# Designing a nanobody against a Y3-like domain

The target is the glycan binding protein Y3-like domain-containing protein from Sordariomycetes.

Target sequence: MRSFACLLAGLTLVLGKCHTSGAEWATQRTFALTKAREVCELKFSINRWSAGEALGACYNLDSTKKVDLVLERISTGDDEREISVDECFDGFQKEINGCDQGGVSSYTNWKYSGDANAGQCNADN

Starting nanobody, numbered sequentially along the chain: QVQLVESGGGSVQAGGSLRLSCVASGDISSINAFGWFRQAPGKEREGVAALLTDNGLTYYADSVKGRFTVSLDNAKNTVYLQMNSLKPEDTALYYCAAGLNPLWSQRRPSYYDYWGQGTQVTVSA

Predicted structure:
């Protein structure tokens, strides 16, 4: 018997683009992936998303680089939506793994931005 | 400490325009995001727009996209909300907010540490 347990979710790409300027992940790609999963687990997946709502996070990657992660619900409607950790992370990992300087891609319901930038996140005093 | 002072509210007929200003003072170099929020009587405070200070990117509630524009004049430390094509449902007390947290939200007030006093906008039919 052959069972296929792999499920596909949120998968229709509408528009995607790699950044062509800015910092590169270089040796910090894995750390950026770790932060993407972390923000998905702790913030994005527990949120109930209204149409047009955007949340983001900045994480320092090393002394010269940071990552900016933004998730936006782009589908319309009066409903609220949730996103699973797996779907959230999959969207960001495509930008981080598929684009050396990060990228932005839109799908049916969600727009993901994973962007490598020079400098440091602003500090809380 | 950050201080925020809004101005520019008033009454206007539907279809009209207003520009709100928010002057920021104090330790403004620590600000990660500016937000504009509004609250109508008996309703929860809702996010209207956000502007990120490190890259200038802007995000809007679905209900105001294409009509409202947030901008920052760094020389004057002033955040603007240009409101065009105003509708009676835009009637509210409008607040400027500033957040220091590397996590930010276009929609949610809990991400913002400092708030202005609010300025009333009234749109008549």
């Amino acid at each position: 018997m052959r069972s296929f347990a792999c499920l596909l979710a949120g998968l229709t790409l509408v528009l995607g683009k790699c950044h062509t300027s800015g910092a590169e992940w270089a040796t910090q790609r894995t750390f950026a992936l770790t932060k993407a999963r972390e923000v998905c687990e702790l913030k994005f997946s527990i949120n109930r998303w209204s149409a047009g709502e955007a949340l983001g996070a900045c994480y320092n990657l090393d002394s010269t680089k940071k990552v900016d992660l933004v998730l936006e619900r782009i589908s319309t409607g009066d409903d609220e939506r949730e996103i699973s950790v797996d779907e959230c992370f999959d969207g960001f990992q495509k930008e981080i793994n598929g684009c050396d300087q990060g990228g932005v891609s839109s799908y049916t319901n969600w727009k993901y931005s994973g962007d490598a930038n020079a400098g440091q996140c602003n500090a809380d005093n | 400490q950050v201080q925020l002072v809004e101005s520019g509210g008033g009454s206007v007929q539907a279809g009209g325009s207003l520009r709100l200003s928010c002057v920021a003072s104090g330790d403004i170099s620590s600000i990660n995001a500016f937000g504009w929020f509004r609250q109508a009587p008996g309703k929860e405070r809702e996010g209207v727009a956000a502007l990120l200070t490190d890259n200038g990117l802007t995000y809007y509630a679905d209900s105001v996209k294409g009509r409202f524009t947030v901008s920052l004049d760094n020389a004057k430390n002033t955040v603007y909300l240009q409101m065009n094509s105003l509708k009676p449902e835009d009637t509210a007390l409008y607040y400027c907010a500033a957040g220091l947290n590397p996590l930010w939200s276009q929609r949610r007030p809990s991400y913002y540490d400092y708030w202005g006093q609010g300025t009333q906008v009234t749109v008549s039919a």

Every structure and binding outcome here is a computed prediction, not a measurement.

## The target's strands and the loop around its N122

Problem: How do Y59F and Y111H affect the thermodynamic favourability of binding?

Solution: Predicted favourability drops sharply against the template, the best design so far and here the starting nanobody. Binder Y59 in CDR2 rests on target A54 and V70, while Y111 in CDR3 grazes target K43 and L55. The variant cannot be placed reliably, so contacts cannot explain the loss.

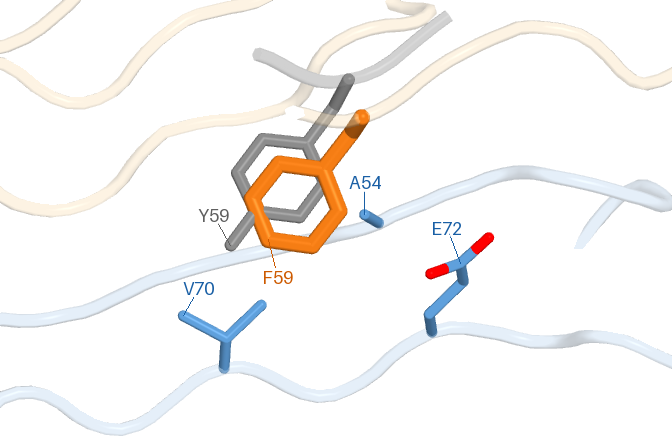
Y59F near target A54, V70 and E72, with the old side chain gray, the new one orange and target residues blue. Dashes in these pictures mark polar contacts in a single prediction; the text counts only contacts that most of the models share.

Problem: What change in predicted affinity results from S30D and Q106L?

Solution: Predicted affinity falls steeply. In the template, S30 in CDR1 brushes target N122, and Q106 in CDR3 pairs its backbone with target A54. The variant has no dependable pose to show which mutation is responsible.

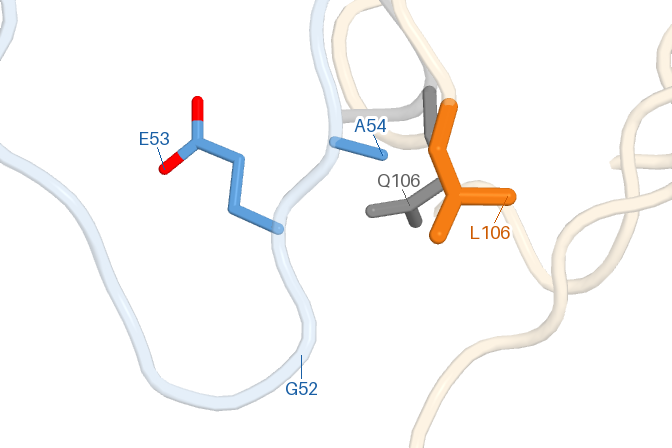
Q106L beside target G52, E53 and A54.

Problem: Is N32D with P102E an upgrade?

Solution: No, a large predicted downgrade. Binder D32 in CDR1 hydrogen-bonds and packs against target N122, which N32 only grazed. E102 in CDR3 keeps the backbone bond to target C58 and adds packing on target C121. These gains do not explain the loss; added negative charge or lost proline rigidity might.

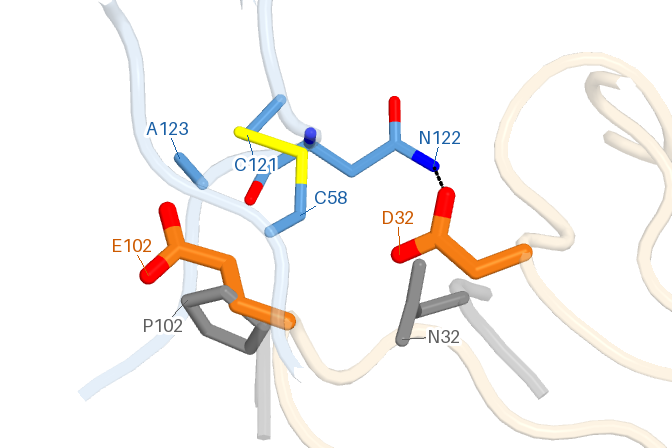
P102E and N32D with target C58, C121, N122 and A123.

Problem: How do D54W and S105M affect the favourability of binding?

Solution: It goes far down in the prediction. Template D54 in CDR2 forms a salt bridge with target K66, though close to the like-charged target D68, and S105 in CDR3 lies against target L55. No reliable pose emerges, perhaps because the replacements are bulkier.

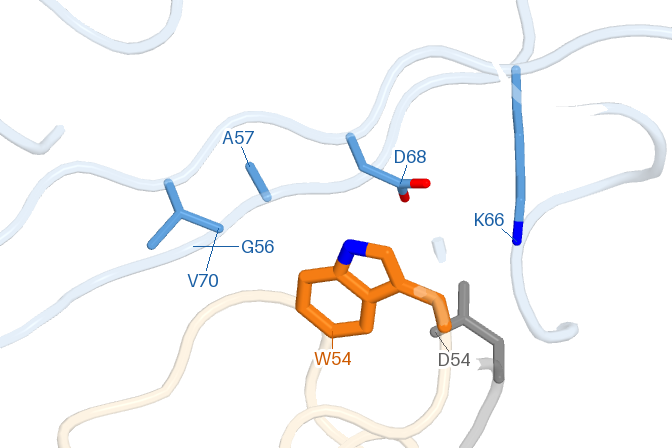
D54W among target G56, A57, K66, D68 and V70.

## CDR3, the target's helix and the neighbouring strands

Problem: What happens to predicted affinity with L100T and L103F in CDR3?

Solution: It rises, and this variant becomes the template. Binder L103 packed against target K43 and A57; F103 also reaches target V39 and Y59, suggesting that the ring better fills the space between helix and strand. Binder position 100 stays peripheral. The gain comes despite lost salt bridges from binder K65 and R107 to target E72 and E80.

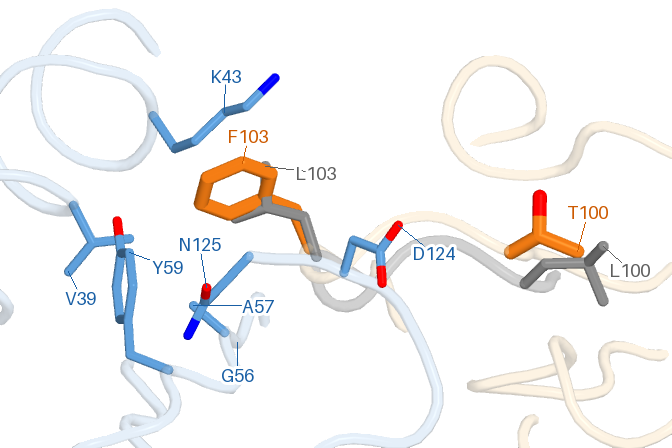
L103F and L100T with target V39, K43, A57, Y59, D124 and N125.

Problem: Is the combination of I31V, D54V, R107F and R108L an upgrade?

Solution: No, a large modelled downgrade. The CDR3 arginines hydrogen-bonded to the target's N47–G52 stretch, and R108 formed a salt bridge with target E53. Their nonpolar replacements make no lasting contact, nor does V31 in CDR1. V54 trades the salt bridge to target K66 for packing on target D68 and N117. Losing polar partners plausibly explains the drop.

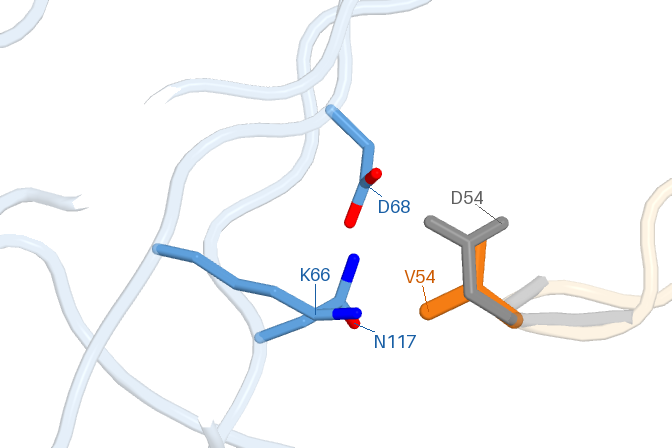
D54V near target K66, D68 and N117, with the old binder laid onto the new pose.

Problem: How is the favourability of binding affected by S105G and R107F?

Solution: Computed favourability goes down sharply. Binder position 105 still skims target A54 and L55. F107 loses arginine's packing on target E53 and its hydrogen bonds to the backbone of target A51 and G52, which a phenyl ring cannot donate. Neighbouring R108 also loses its bond to target R48.

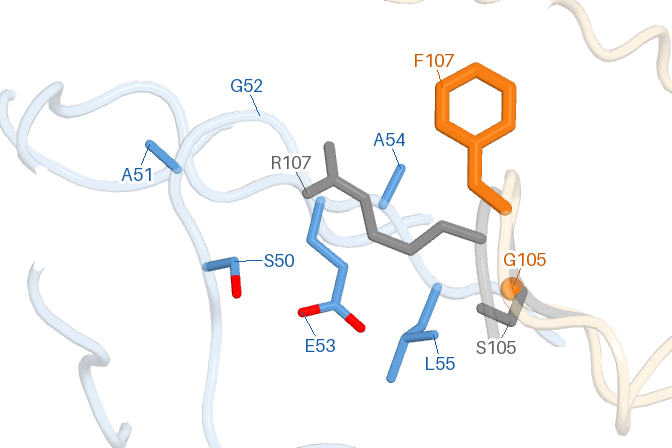
R107F and S105G along target S50 through L55.

Problem: How does predicted affinity change with N32L, T53I, N101S and S105D?

Solution: It falls a long way. In the template, N32 and, more lightly, N101 in CDR3 touch target A123, while T53 in CDR2 hydrogen-bonds to target N122. Isoleucine lacks threonine's hydroxyl, and D105 might repel target E53, but without a trustworthy pose these explanations remain guesses.

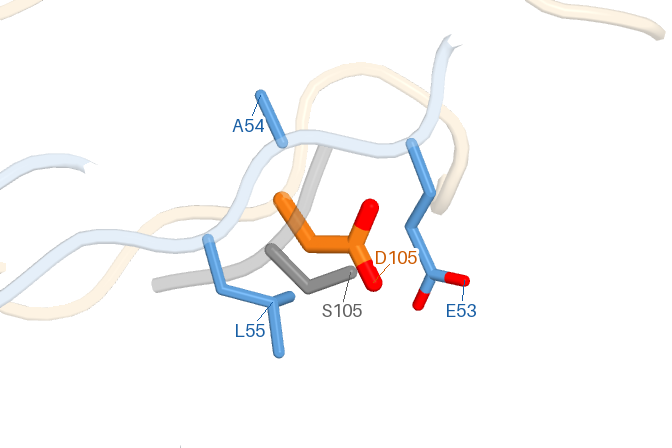
S105D beside target E53, A54 and L55.

Problem: Is S29H with Y59E an upgrade?

Solution: No, a predicted downgrade. Position 29 in CDR1 still just brushes target N122. Binder E59 gives up tyrosine's packing on target A54 and sits near target E72, where repulsion is likely. Binder F103, W104 and Q106 also lose some packing.

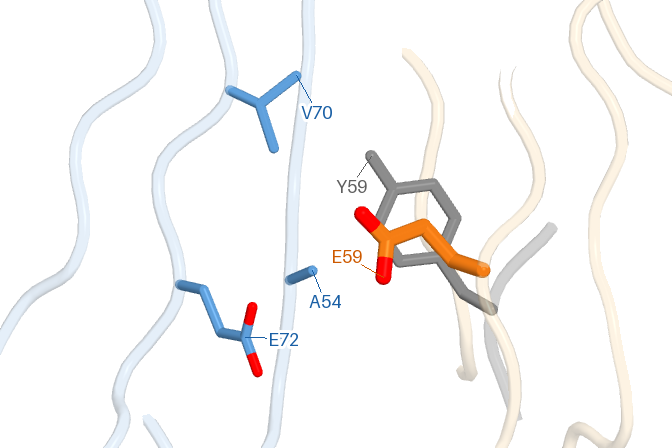
Y59E facing target A54, V70 and E72.

Problem: What do Y59R, T100I, S105M and Q106N do to the favourability of binding?

Solution: Predicted favourability plunges. Template Y59 and Q106 both lean on target A54, while T100 and S105 make only glancing contacts. Disturbed packing around that alanine is possible, but the variant's placement is too uncertain to tell.

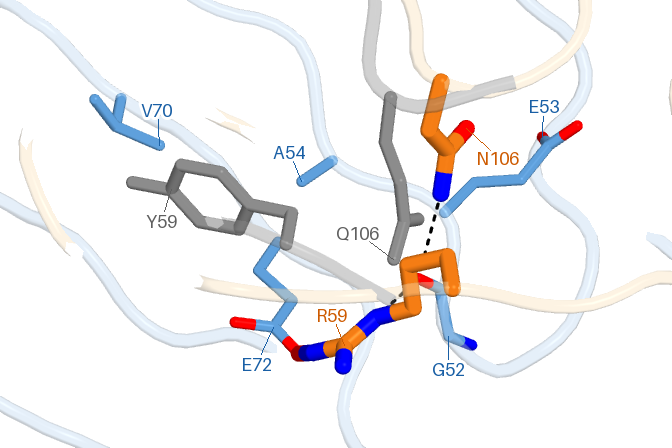
Q106N and Y59R with target G52, E53, A54, V70 and E72.

Problem: What change in predicted affinity follows N101S and Q106L?

Solution: It rises, and both mutations enter the template. S101 grazes target A123 as asparagine did. L106 keeps the backbone bond and packing with target A54, whose methyl group may suit leucine. Elsewhere, binder D54 gains a backbone hydrogen bond to target K66. The earlier loss with Q106L may therefore reflect S30D or the older template.

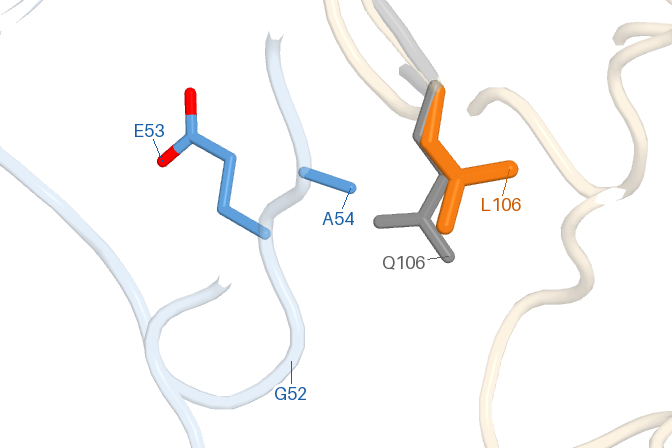
Q106L against target G52, E53 and A54.

## CDR1, CDR2 and the rim of the interface

Problem: Is N55G with S101N an upgrade?

Solution: No, a large computed downgrade. Binder N55 in CDR2 hydrogen-bonded to target D68, and glycine has no side chain to do so. Restored N101 makes no stable contact, and binder T53 and D54 lose hydrogen bonds to target N122 and K66, suggesting a loosened CDR2.

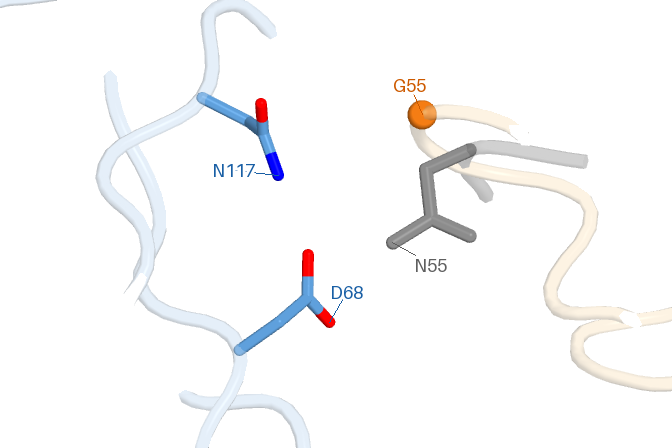
N55G near target D68 and N117.

Problem: How do N32R and N55R affect the thermodynamic favourability of binding?

Solution: It goes far down in the model. Template N32 lightly touches target C58, N122 and A123, and N55 bonds to target D68. Although arginine complements aspartate in charge, no credible pose results; the long side chains may not fit.

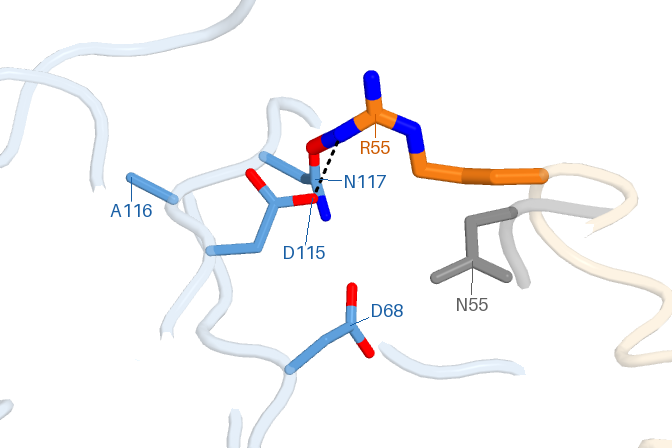
N55R near target D68, D115, A116 and N117.

Problem: What happens to predicted affinity with I31K and Y111T?

Solution: It falls heavily. The backbone of template I31 hydrogen-bonds to target N122, and Y111 lies across target K43 and L55. Threonine would probably cover less of that surface, but the variant cannot be positioned well enough to check.

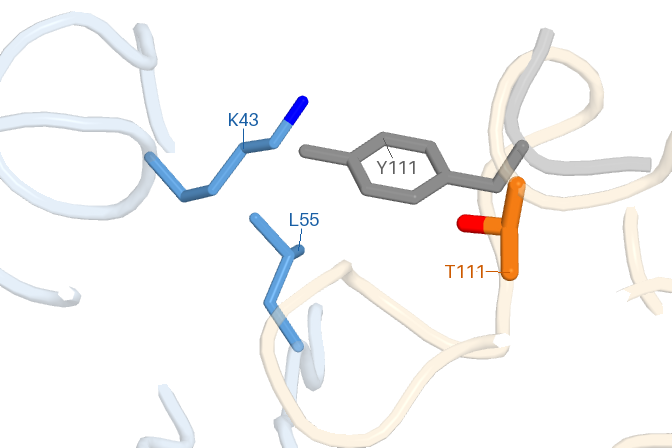
Y111T near target K43 and L55, with the variant laid onto the earlier design's pose.

Problem: Is S29N with T100L an upgrade?

Solution: No, more of a predicted sidegrade, so the template stays. Before and after, binder positions 29 and 100 only skim target N122 and A123, respectively. Since restoring leucine appears to matter little, L103F probably supplied the gain it shared with L100T.

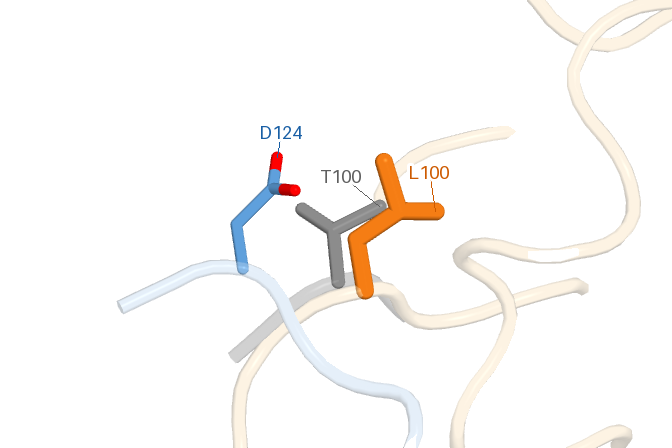
T100L beside target D124.

Problem: How is the favourability of binding affected by F34M, T53P, D54G and L57R?

Solution: Predicted favourability goes up, making this variant the template. Where L57 in CDR2 had no stable contact, R57 hydrogen-bonds to target H19 and forms a salt bridge with target D115. G54 surrenders the salt bridge to target K66 but removes a negative charge beside target D68. P53 loses the bond to target N122, and position 34 in CDR1 remains unengaged. Better charge matching is plausible, though no mutation is isolated.

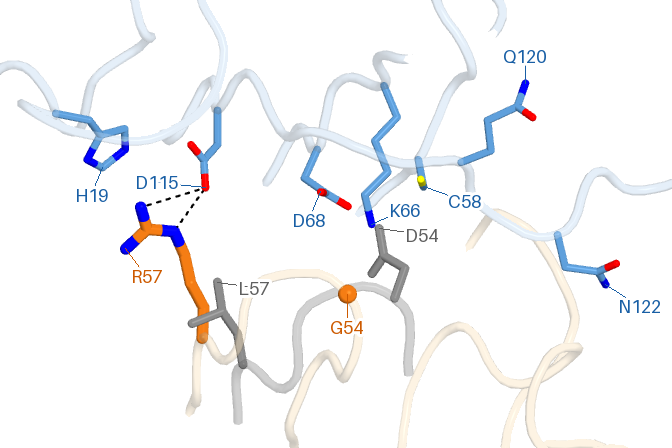
D54G and L57R with target H19, K66, D68, D115 and N122.

## CDR3 along the target's G52–C58 strand

Problem: How does predicted affinity respond to L52Q, G54A, S105F and R107G?

Solution: It falls sharply. Template R107 rests against target E53, G54 and S105 touch the target only lightly, and L52 in CDR2 has no lasting contact. Glycine removes a positive side chain from that glutamate's surroundings, but the pose is unreliable and the cause unresolved.

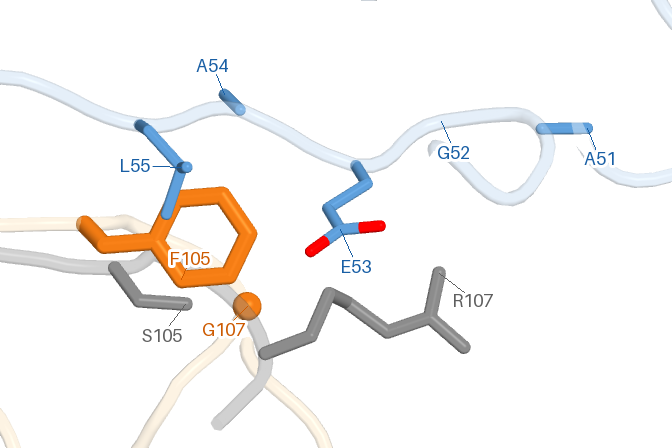
S105F and R107G along target A51 through L55.

Problem: Is T100L with W104L an upgrade?

Solution: No, a large predicted downgrade. Template T100 bonds through its backbone to target N122. W104 pairs backbones with target G56 and covers target G56 and V70. No dependable pose remains. Because T100L was tolerated in an earlier template, losing the broad indole ring is the likelier cause.

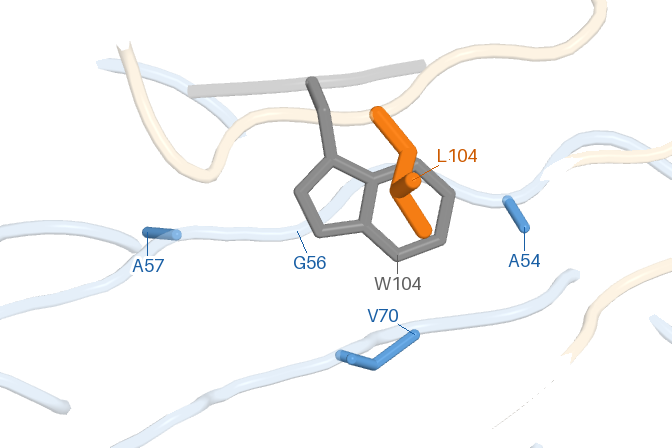
W104L near target A54, G56, A57 and V70, with the variant laid onto the earlier design's pose.

## The whole interface

The best design carries F34M, T53P, D54G, L57R, L100T, N101S, L103F and Q106L. Its interface is confidently modelled, and its predicted binding is far better than the starting nanobody's.

Final sequence: QVQLVESGGGSVQAGGSLRLSCVASGDISSINAMGWFRQAPGKEREGVAALLPGNGRTYYADSVKGRFTVSLDNAKNTVYLQMNSLKPEDTALYYCAAGTSPFWSLRRPSYYDYWGQGTQVTVSA

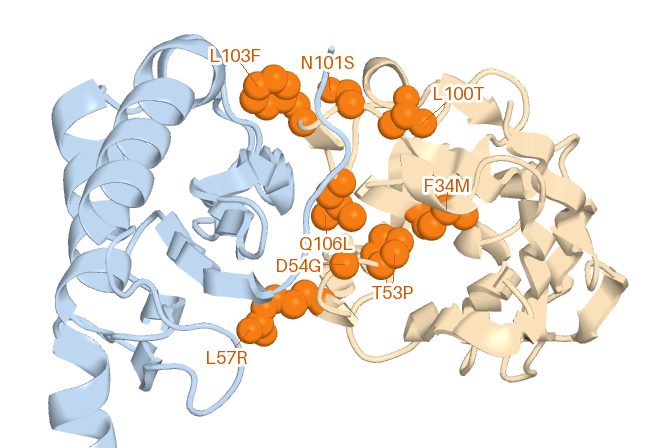
The final complex, with the target pale blue, the binder pale orange and side chains that differ from the start as orange spheres.

The predictions favour a CDR3 whose P102, W104 and L106 pair backbones with target C58, G56 and A54. Around this core, they favour aromatic side chains at binder 103 and 104, leucine at 106, tyrosines at 59 and 111, and arginines at 107 and 108 beside target E53. In CDR2, they favour a compact hydrogen-bond donor at 55 for target D68, and a small, uncharged 54 together with a positive 57 for target D115. Binder N32 and the backbone at 100 hold target N122.

The changes to avoid are less certain, because mutations always came in groups. The predictions disfavour variants that put an acid at binder 59 or 102, shrink W104, remove the arginine at 107 or 108, or replace I31, N32, N55, S105 or Y111.